Client: The target is the putative export-related chaperone CsaA, from bacteria.

Target sequence: MFCSGRRPTAPGGGMQTISWNEFELVELRTGTVLDVQEFPQARTPAYIITVDFGDEIGVKKTSARVTHLYSRESLVGRQVLGVVNFPPRQIGPVRSEFLLTGFVQGDGSVVLAVPERPVANGLKLA

Starting minibinder: QNYKNLTEEEAVKISHGKADIIEEKVDNGEFKSAEDFIKFASEAYELIKSIFLQLGLEYYADYYADILLELYRKFQQ

Computed backbone of the complex, before any changes:
């Protein structure tokens, strides 16, 4: 999981606005899970997940803390949304190449963000 | 010290153990200051780095540095 604590707080507690260009800088793309492996070296339970983001972007790997709600078998073939334009990050023996997106719940479990219907891989979220 | 006979699994277990001890101390309010945390965590990190260097698994050093940084952020909360 990529972490940034740098978001400024707007005066009066309101939400900071962004431009369309700022939104477009984030490459959120559809992909299909090809493979999920155990990650025994992780201190916090995680899987190593391989995703096909289509011909332009290709196949990428990441470490993701999604073991609470998902078995490896339930993930294979599932479509997901990933941020593909972060710099790669080394997580022990795993080079993490994208951020698998989801929603962190109060108990720490993660619910994945997914396309509502089947779509082509590599489509950019707009 | 000579760590060349450790397996990768054993080295990971030792290193997780060091992180677990530090996290327990954070949770229990046992660090009196940032300096206190940094001294304790730096000693743990140097051990961890030495282990993985001797095993030829140096890429673990950055991973445990990140883990200790996350624990420092928790301490600051």
């Amino acid at each position: 999981m990529f972490c940034s604590g740098r978001r400024p707080t707007a005066p009066g507690g309101g939400m900071q606005t962004i431009s369309w260009n700022e939104f477009e800088l984030v490459e959120l793309r559809t992909g299909t899970v090809l493979d999920v492996q155990e990650f025994p070296q992780a201190r916090t339970p995680a899987y190593i997940i391989t995703v096909d983001f289509g011909d332009e972007i290709g196949v990428k790997k990441t470490s993701a803390r999604v073991t609470h709600l998902y078995s490896r078998e339930s993930l294979v073939g599932r479509q997901v949304l990933g941020v593909v334009n972060f710099p790669p990050r080394q997580i022990g023996p795993v080079r993490s190449e994208f951020l698998l997106t989801g929603f962190v719940q109060g108990d720490g479990s993660v619910v994945l963000a997914v396309p509502e219907r089947p779509v082509a891989n590599g489509l950019k979220l707009a | 010290q000579n760590y060349k006979n450790l397996t990768e699994e054993e080295a990971v277990k030792i290193s997780h153990g060091k992180a677990d001890i530090i996290e327990e101390k954070v949770d229990n309010g046992e660090f009196k200051s940032a300096e206190d945390f940094i001294k304790f965590a730096s000693e743990a990190y140097e051990l961890i780095k030495s282990i993985f260097l001797q095993l030829g698994l140096e890429y673990y050093a950055d991973y445990y540095a990140d883990i200790l940084l996350e624990l420092y952020r928790k301490f600051q909360q």

Consultant: Every structure and effect we discuss is a model's prediction, untested by experiment.

Client: The first variant is V26I/Y63M. Binder V26, in helix 1, has no steady target contact. Y63, in helix 3, hydrogen-bonds to the backbone of target R43 and packs against I91 and G92. Does this variant lose predicted affinity?

Consultant: Yes, predicted affinity falls sharply, and no reliable pose emerges. Methionine lacks tyrosine's hydroxyl, but this pair cannot show which substitution matters. The starting design remains the parent.

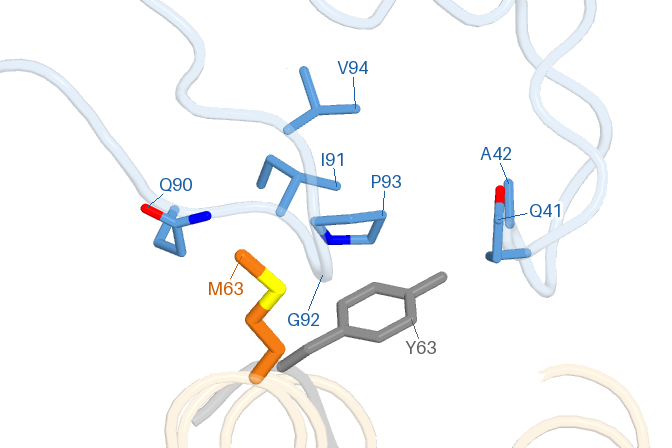
Y63M on the parent's pose near target Q41, I91 and G92, with the old side chain gray, the new one orange and target residues blue. Only one of the repeated predictions is pictured each time, with dashes for its possible hydrogen bonds; only those that persist from model to model count as bonds in the text.

Client: Does S50E/Y63M render the binder less effective? It pairs the same methionine with a change in helix 2, where S50 makes no lasting target contact.

Consultant: Yes, far less effective in the prediction, again without a dependable pose. Y63M is common to both variants, but it is not tried alone, so its role is uncertain. The parent stays.

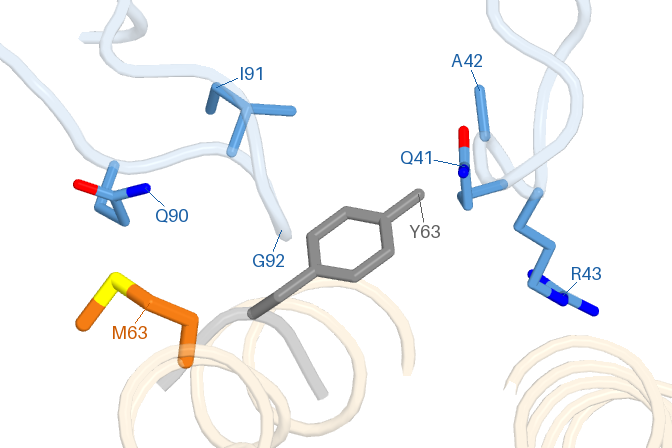
Y63M on the parent's pose beside target R43, I91 and G92.

Client: In helix 3, binder Y59 rests on target G92 and P93, while E70 grazes target R65. After Y59F/E70W, is the binder predicted to bind more or less avidly?

Consultant: Much less avidly, it seems, as the model cannot place it with confidence. Phenylalanine drops only a hydroxyl, whereas tryptophan replaces an acid near an arginine with a bulky ring. Either could matter, and neither is kept.

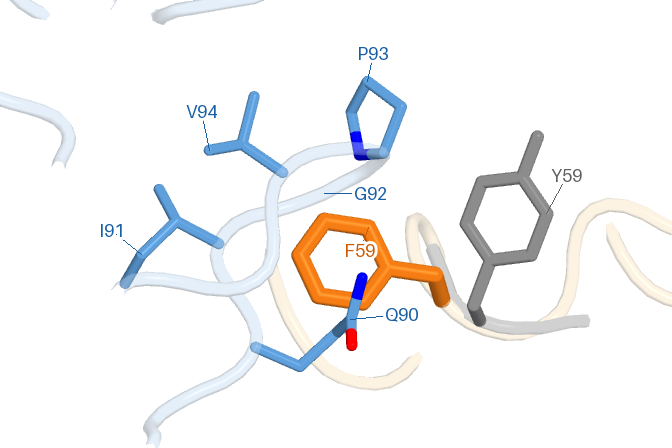
Y59F on the parent's pose near target G92 and P93.

Client: Binder A61, in helix 3, has no steady target contact, and Y63 meets target R43, I91 and G92. After A61M/Y63M, how well is it expected to bind?

Consultant: Probably far better than before, and this becomes the parent. M63 still packs against I91 and G92 but loses the hydrogen bond, while M61 makes no regular target contact. Since Y63M fares poorly with its other partners, A61M may help by adjusting the binder's internal packing, though the contacts don't explain the gain.

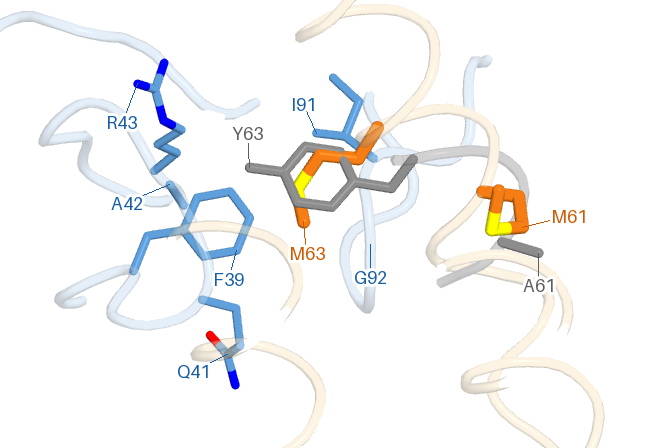
A61M/Y63M with target Q41, R43, I91 and G92.

Client: In helix 1, binder H16 hydrogen-bonds to the backbone of target Q41 and lies against R43, which forms a salt bridge with binder E23. Does H16W/E23D make the binder stick better in the model?

Consultant: No, predicted binding is worse, so the parent stands. W16 spreads over target P40, Q41, A42 and R43 but loses the hydrogen bond, and the shorter D23 keeps the salt bridge. Broader packing may not repay the lost bond, or aspartate may reach R43 less comfortably.

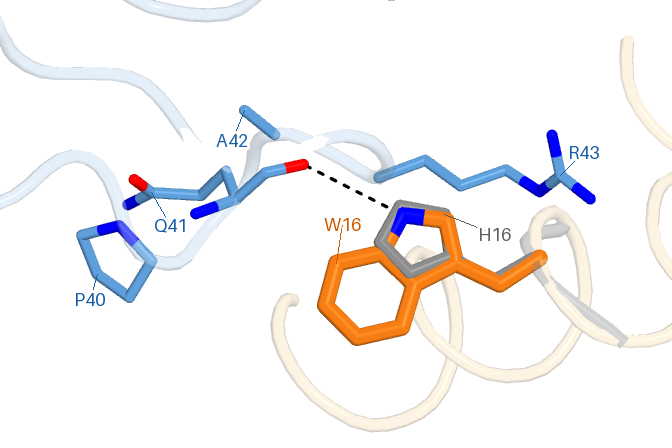
H16W beside target P40 through R43, with the parent laid onto the new pose.

Client: Binder A19 packs against target R43, next to the E23 salt bridge. Does A19E/E23Q lose computed affinity?

Consultant: Yes, the predicted loss is large, with no trustworthy pose, and the pair is dropped. It moves an acid one helical turn back. Glutamine cannot form a salt bridge, and glutamate at 19 may crowd the arginine.

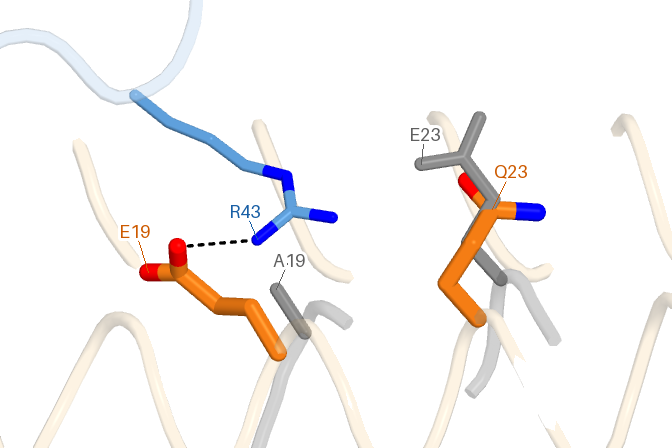
A19E/E23Q beside target R43.

Client: Binder H16 touches target Q41 and R43, and M63 lies on I91 and G92. Does H16E/M63H render the binder less effective?

Consultant: Yes, it is expected to be far less effective, and its placement is uncertain. Glutamate lacks histidine's ring and hydrogen-bond donor, while histidine at 63 puts a polar group against a nonpolar patch. Both may contribute, and the parent is unchanged.

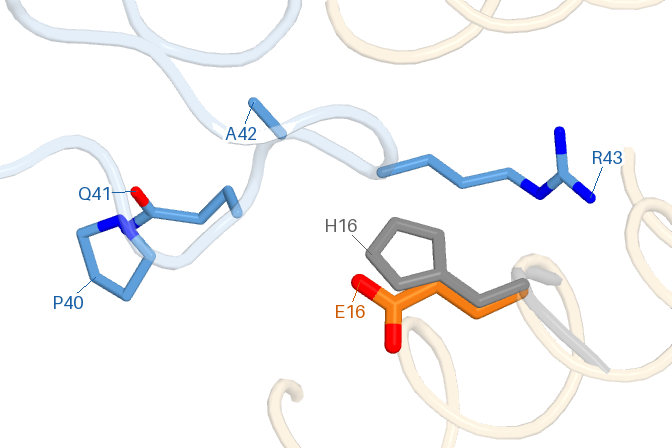
H16E on the parent's pose near target Q41 and R43.

Client: The parent's Y59 covers target Q90, G92 and P93, and Y60 covers Q41, G92 and P93. After Y59T/Y60Q, is modelled binding more or less avid?

Consultant: Far less avid, it seems, with no convincing pose, so both tyrosines stay. Glycine leaves its backbone exposed, and proline stacks well against aromatic rings. Smaller polar side chains probably cover that loop poorly.

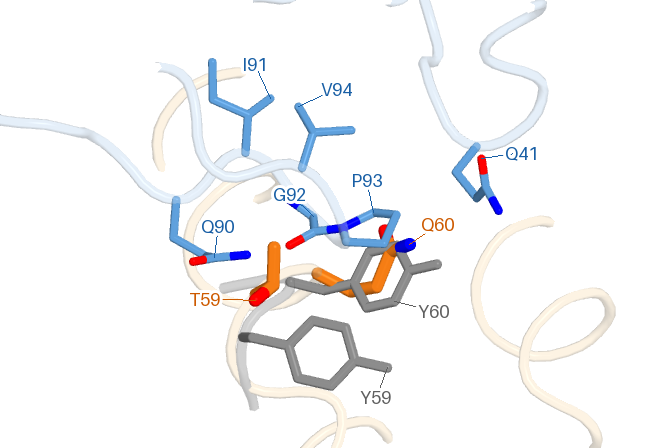
Y59T/Y60Q on the parent's pose near target Q41, G92 and P93.

Client: Binder E8, in helix 1, only brushes target Q41, while E23 pairs with R43. After E8T/E23H, how well is it predicted to bind?

Consultant: Probably much less well, and the model settles on no pose. Histidine cannot supply the negative charge that R43 appears to favor, although E8T may also contribute. Neither carries forward.

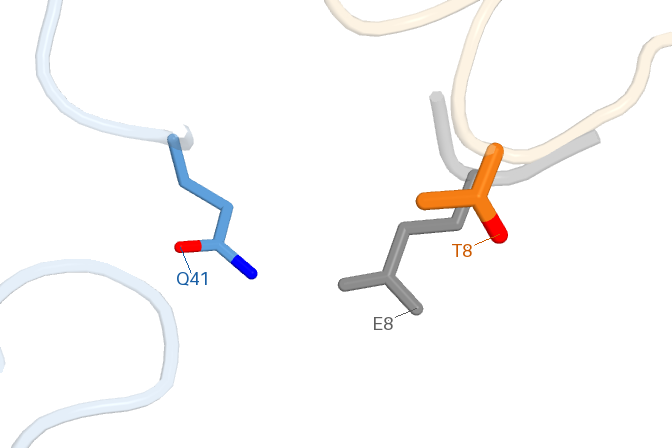
E8T on the parent's pose near target Q41.

Client: Is Y59S/Y60L expected to make the binder stick better? It replaces the tyrosines over target G92 and P93 with a small residue and an aliphatic one.

Consultant: No, computed binding is far worse, with no credible pose, and the parent remains. Keeping position 60 hydrophobic is not enough in this pair, which suggests that at least one of the broad, flat rings matters.

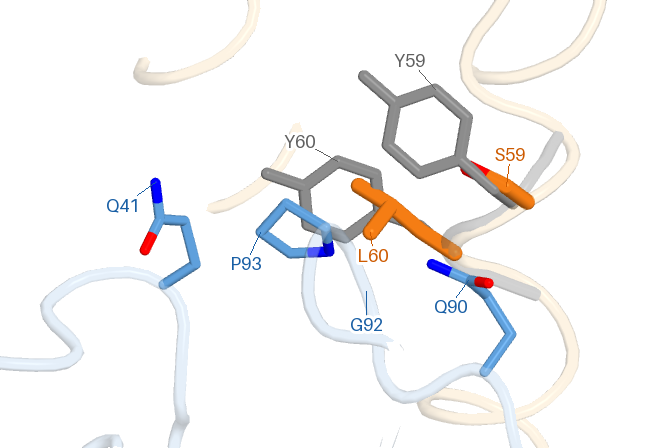
Y59S/Y60L on the parent's pose near target Q90, G92 and P93.

Client: Binder D20 forms another salt bridge with target R43, and M63 contacts I91 and G92. Does D20Q/M63A lose modelled affinity?

Consultant: Yes, predicted affinity drops steeply, and no pose is well supported. Glutamine removes a charge, and alanine is probably too short to reach I91. Their effects cannot be separated, and both are discarded.

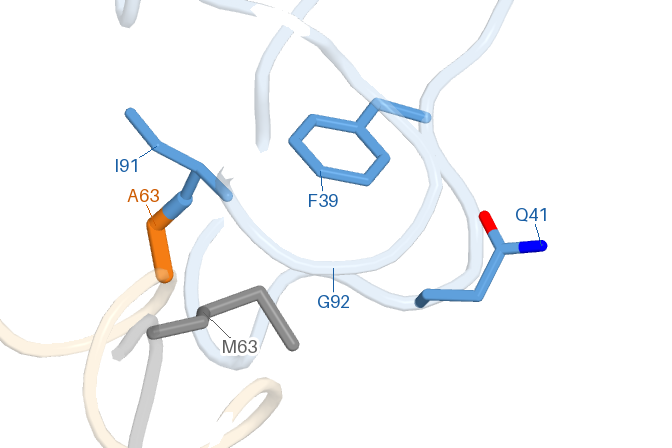
M63A near target Q41, I91 and G92.

Client: Binder A19 and D20 both meet target R43, by packing and by charge respectively. Does A19W/D20W render the binder less effective?

Consultant: Yes, far less effective by prediction, so the parent holds. W19 still packs against R43, but W20 has no steady target contact. Tryptophan can stack with arginine, yet here that apparently fails to make up for the salt bridge.

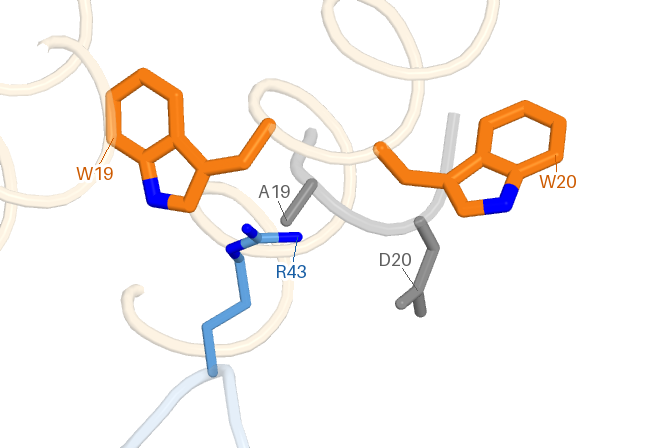
A19W/D20W beside target R43.

Client: Neither V26 in helix 1 nor L55 in helix 2 touches the target consistently. After V26I/L55I, is the binder predicted to bind more or less avidly?

Consultant: More avidly, the prediction suggests, and this is the new parent. Neither isoleucine makes steady target contact. Elsewhere, binder E8 gains a hydrogen bond to target Q41 and M63 now packs against it, while Y59 loses P93 and Y60 loses Q41. The binder's helices may settle a little differently. V26I also appears in the first variant, so its value may depend on context, or L55I may supply the gain.

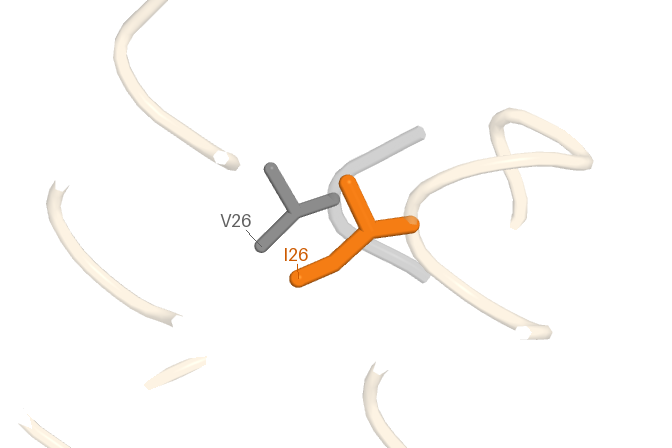
V26I, with no target residue close enough to be drawn.

Client: Binder E8 now hydrogen-bonds to target Q41, and Y60 rests on G92 and P93. After E8N/Y60N, how well is it expected to bind?

Consultant: Probably far less well, with no reliable pose, so we keep the parent. Asparagine may be too short to reach Q41 from position 8 or to cover P93 from 60. Every replacement of Y60 so far fares poorly, though always in a pair.

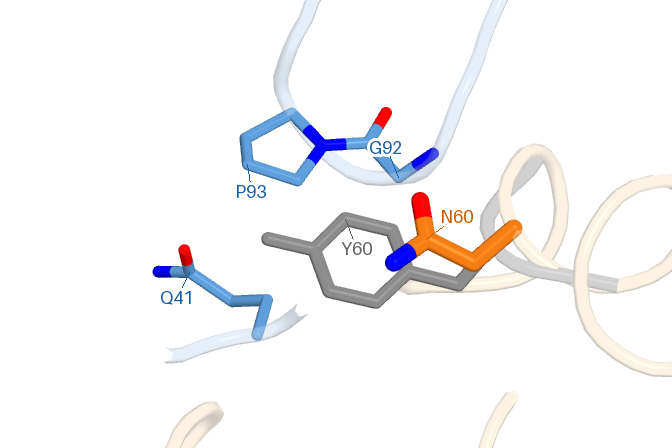
Y60N on the parent's pose near target G92 and P93.

Client: The parent's H16 hydrogen-bonds to the backbone of target Q41 and R43 and packs against R43. D66, in helix 3, forms a salt bridge with target R89. Does H16Y/D66S improve predicted binding?

Consultant: No, modelled binding is far worse, and the parent stays. Y16 hydrogen-bonds to the backbone of Q41, A42 and R43 and packs against them, while S66 has only a hydrogen bond to R89. Binder Y59 regains P93 and Y60 regains Q41, but E8, V12 and M63 lose their contacts with Q41. The missing charge pair, or a shift caused by the larger ring, may outweigh the additions.

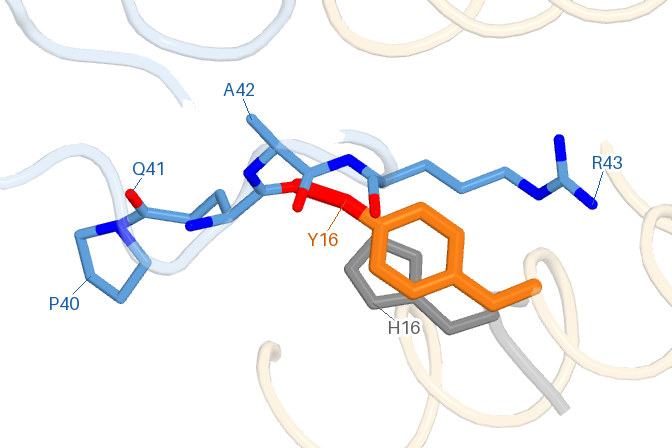
H16Y beside target P40, Q41, A42 and R43.

Client: Binder E23 pairs with target R43, which binder L71 in helix 3 just skims. Does E23R/L71M lose computed affinity?

Consultant: Yes, the expected loss is large, and the model finds no secure placement. Arginine at 23 likely repels R43, consistent with the poor showing of other variants lacking this acid. The role of L71M is unresolved, and neither is kept.

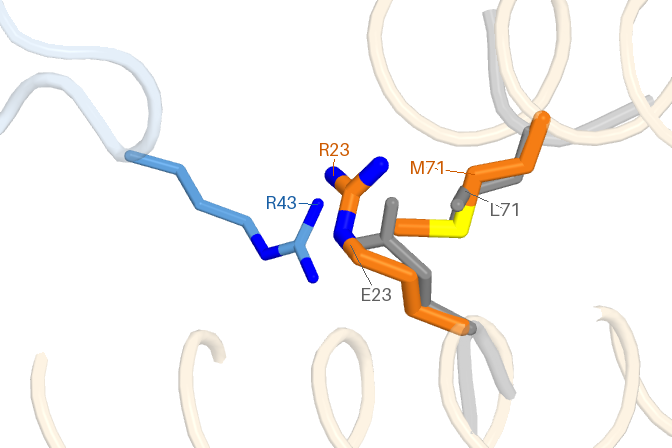
E23R/L71M on the parent's pose beside target R43.

Client: Binder H16 holds the backbone of target Q41 and R43, and M63 packs against Q41, I91 and G92. Does H16D/M63Y render the binder less effective?

Consultant: Yes, it is predicted to be far less effective, and it takes a different pose. D16 keeps its packing and backbone hydrogen bond with R43 but loses Q41. The restored Y63 instead lies against target F39 and A42 and hydrogen-bonds to the backbone of T44. Either substitution could drive the shift, and the parent stays.

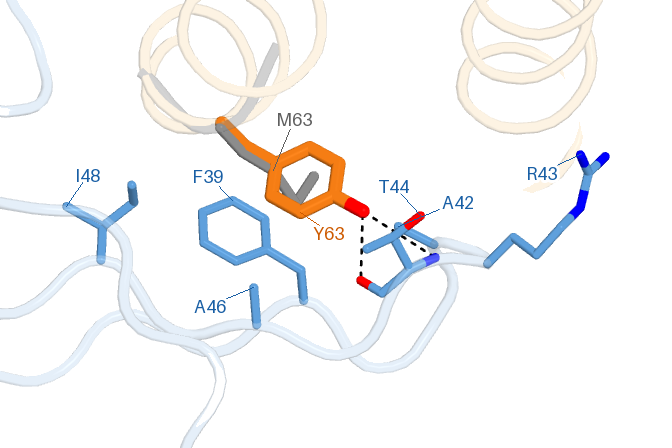
M63Y near target F39, A42 and T44, with the parent laid onto the new pose.

Client: Which design comes out best?

Consultant: V26I/L55I/A61M/Y63M, which is predicted to bind far better than the starting design, with a confidently modelled interface.

Final sequence: QNYKNLTEEEAVKISHGKADIIEEKIDNGEFKSAEDFIKFASEAYELIKSIFLQIGLEYYMDMYADILLELYRKFQQ

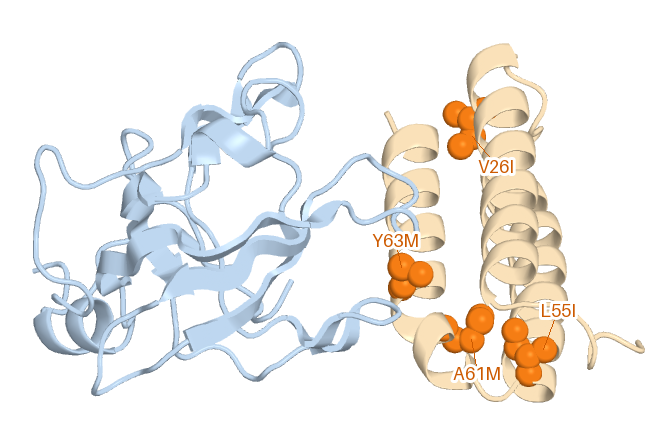
The final complex, with the target pale blue, the binder pale orange and side chains that differ from the start as orange spheres.

Client: What does this target want from a binder?

Consultant: The predictions favor surrounding target R43 with acids at binder positions 20 and 23, a small A19 and nonpolar I67. They favor histidine at 16, bonding to the backbone of Q41 and R43, with E8 and V12 also meeting Q41. Over the target's Q90 to P93 stretch they favor tyrosines at 59 and 60, plus a flexible, nonpolar methionine at 63 when accompanied by M61. Acids at 66 and 70 pair with target R89 and R65. Both gains include hydrophobic substitutions without steady target contact, so the binder's own packing deserves attention.

The predictions disfavor removing or reversing those acidic charges, shrinking the tyrosines, and enlarging position 16 merely to add contacts. Because all substitutions come in pairs, these preferences are inferences rather than isolated effects.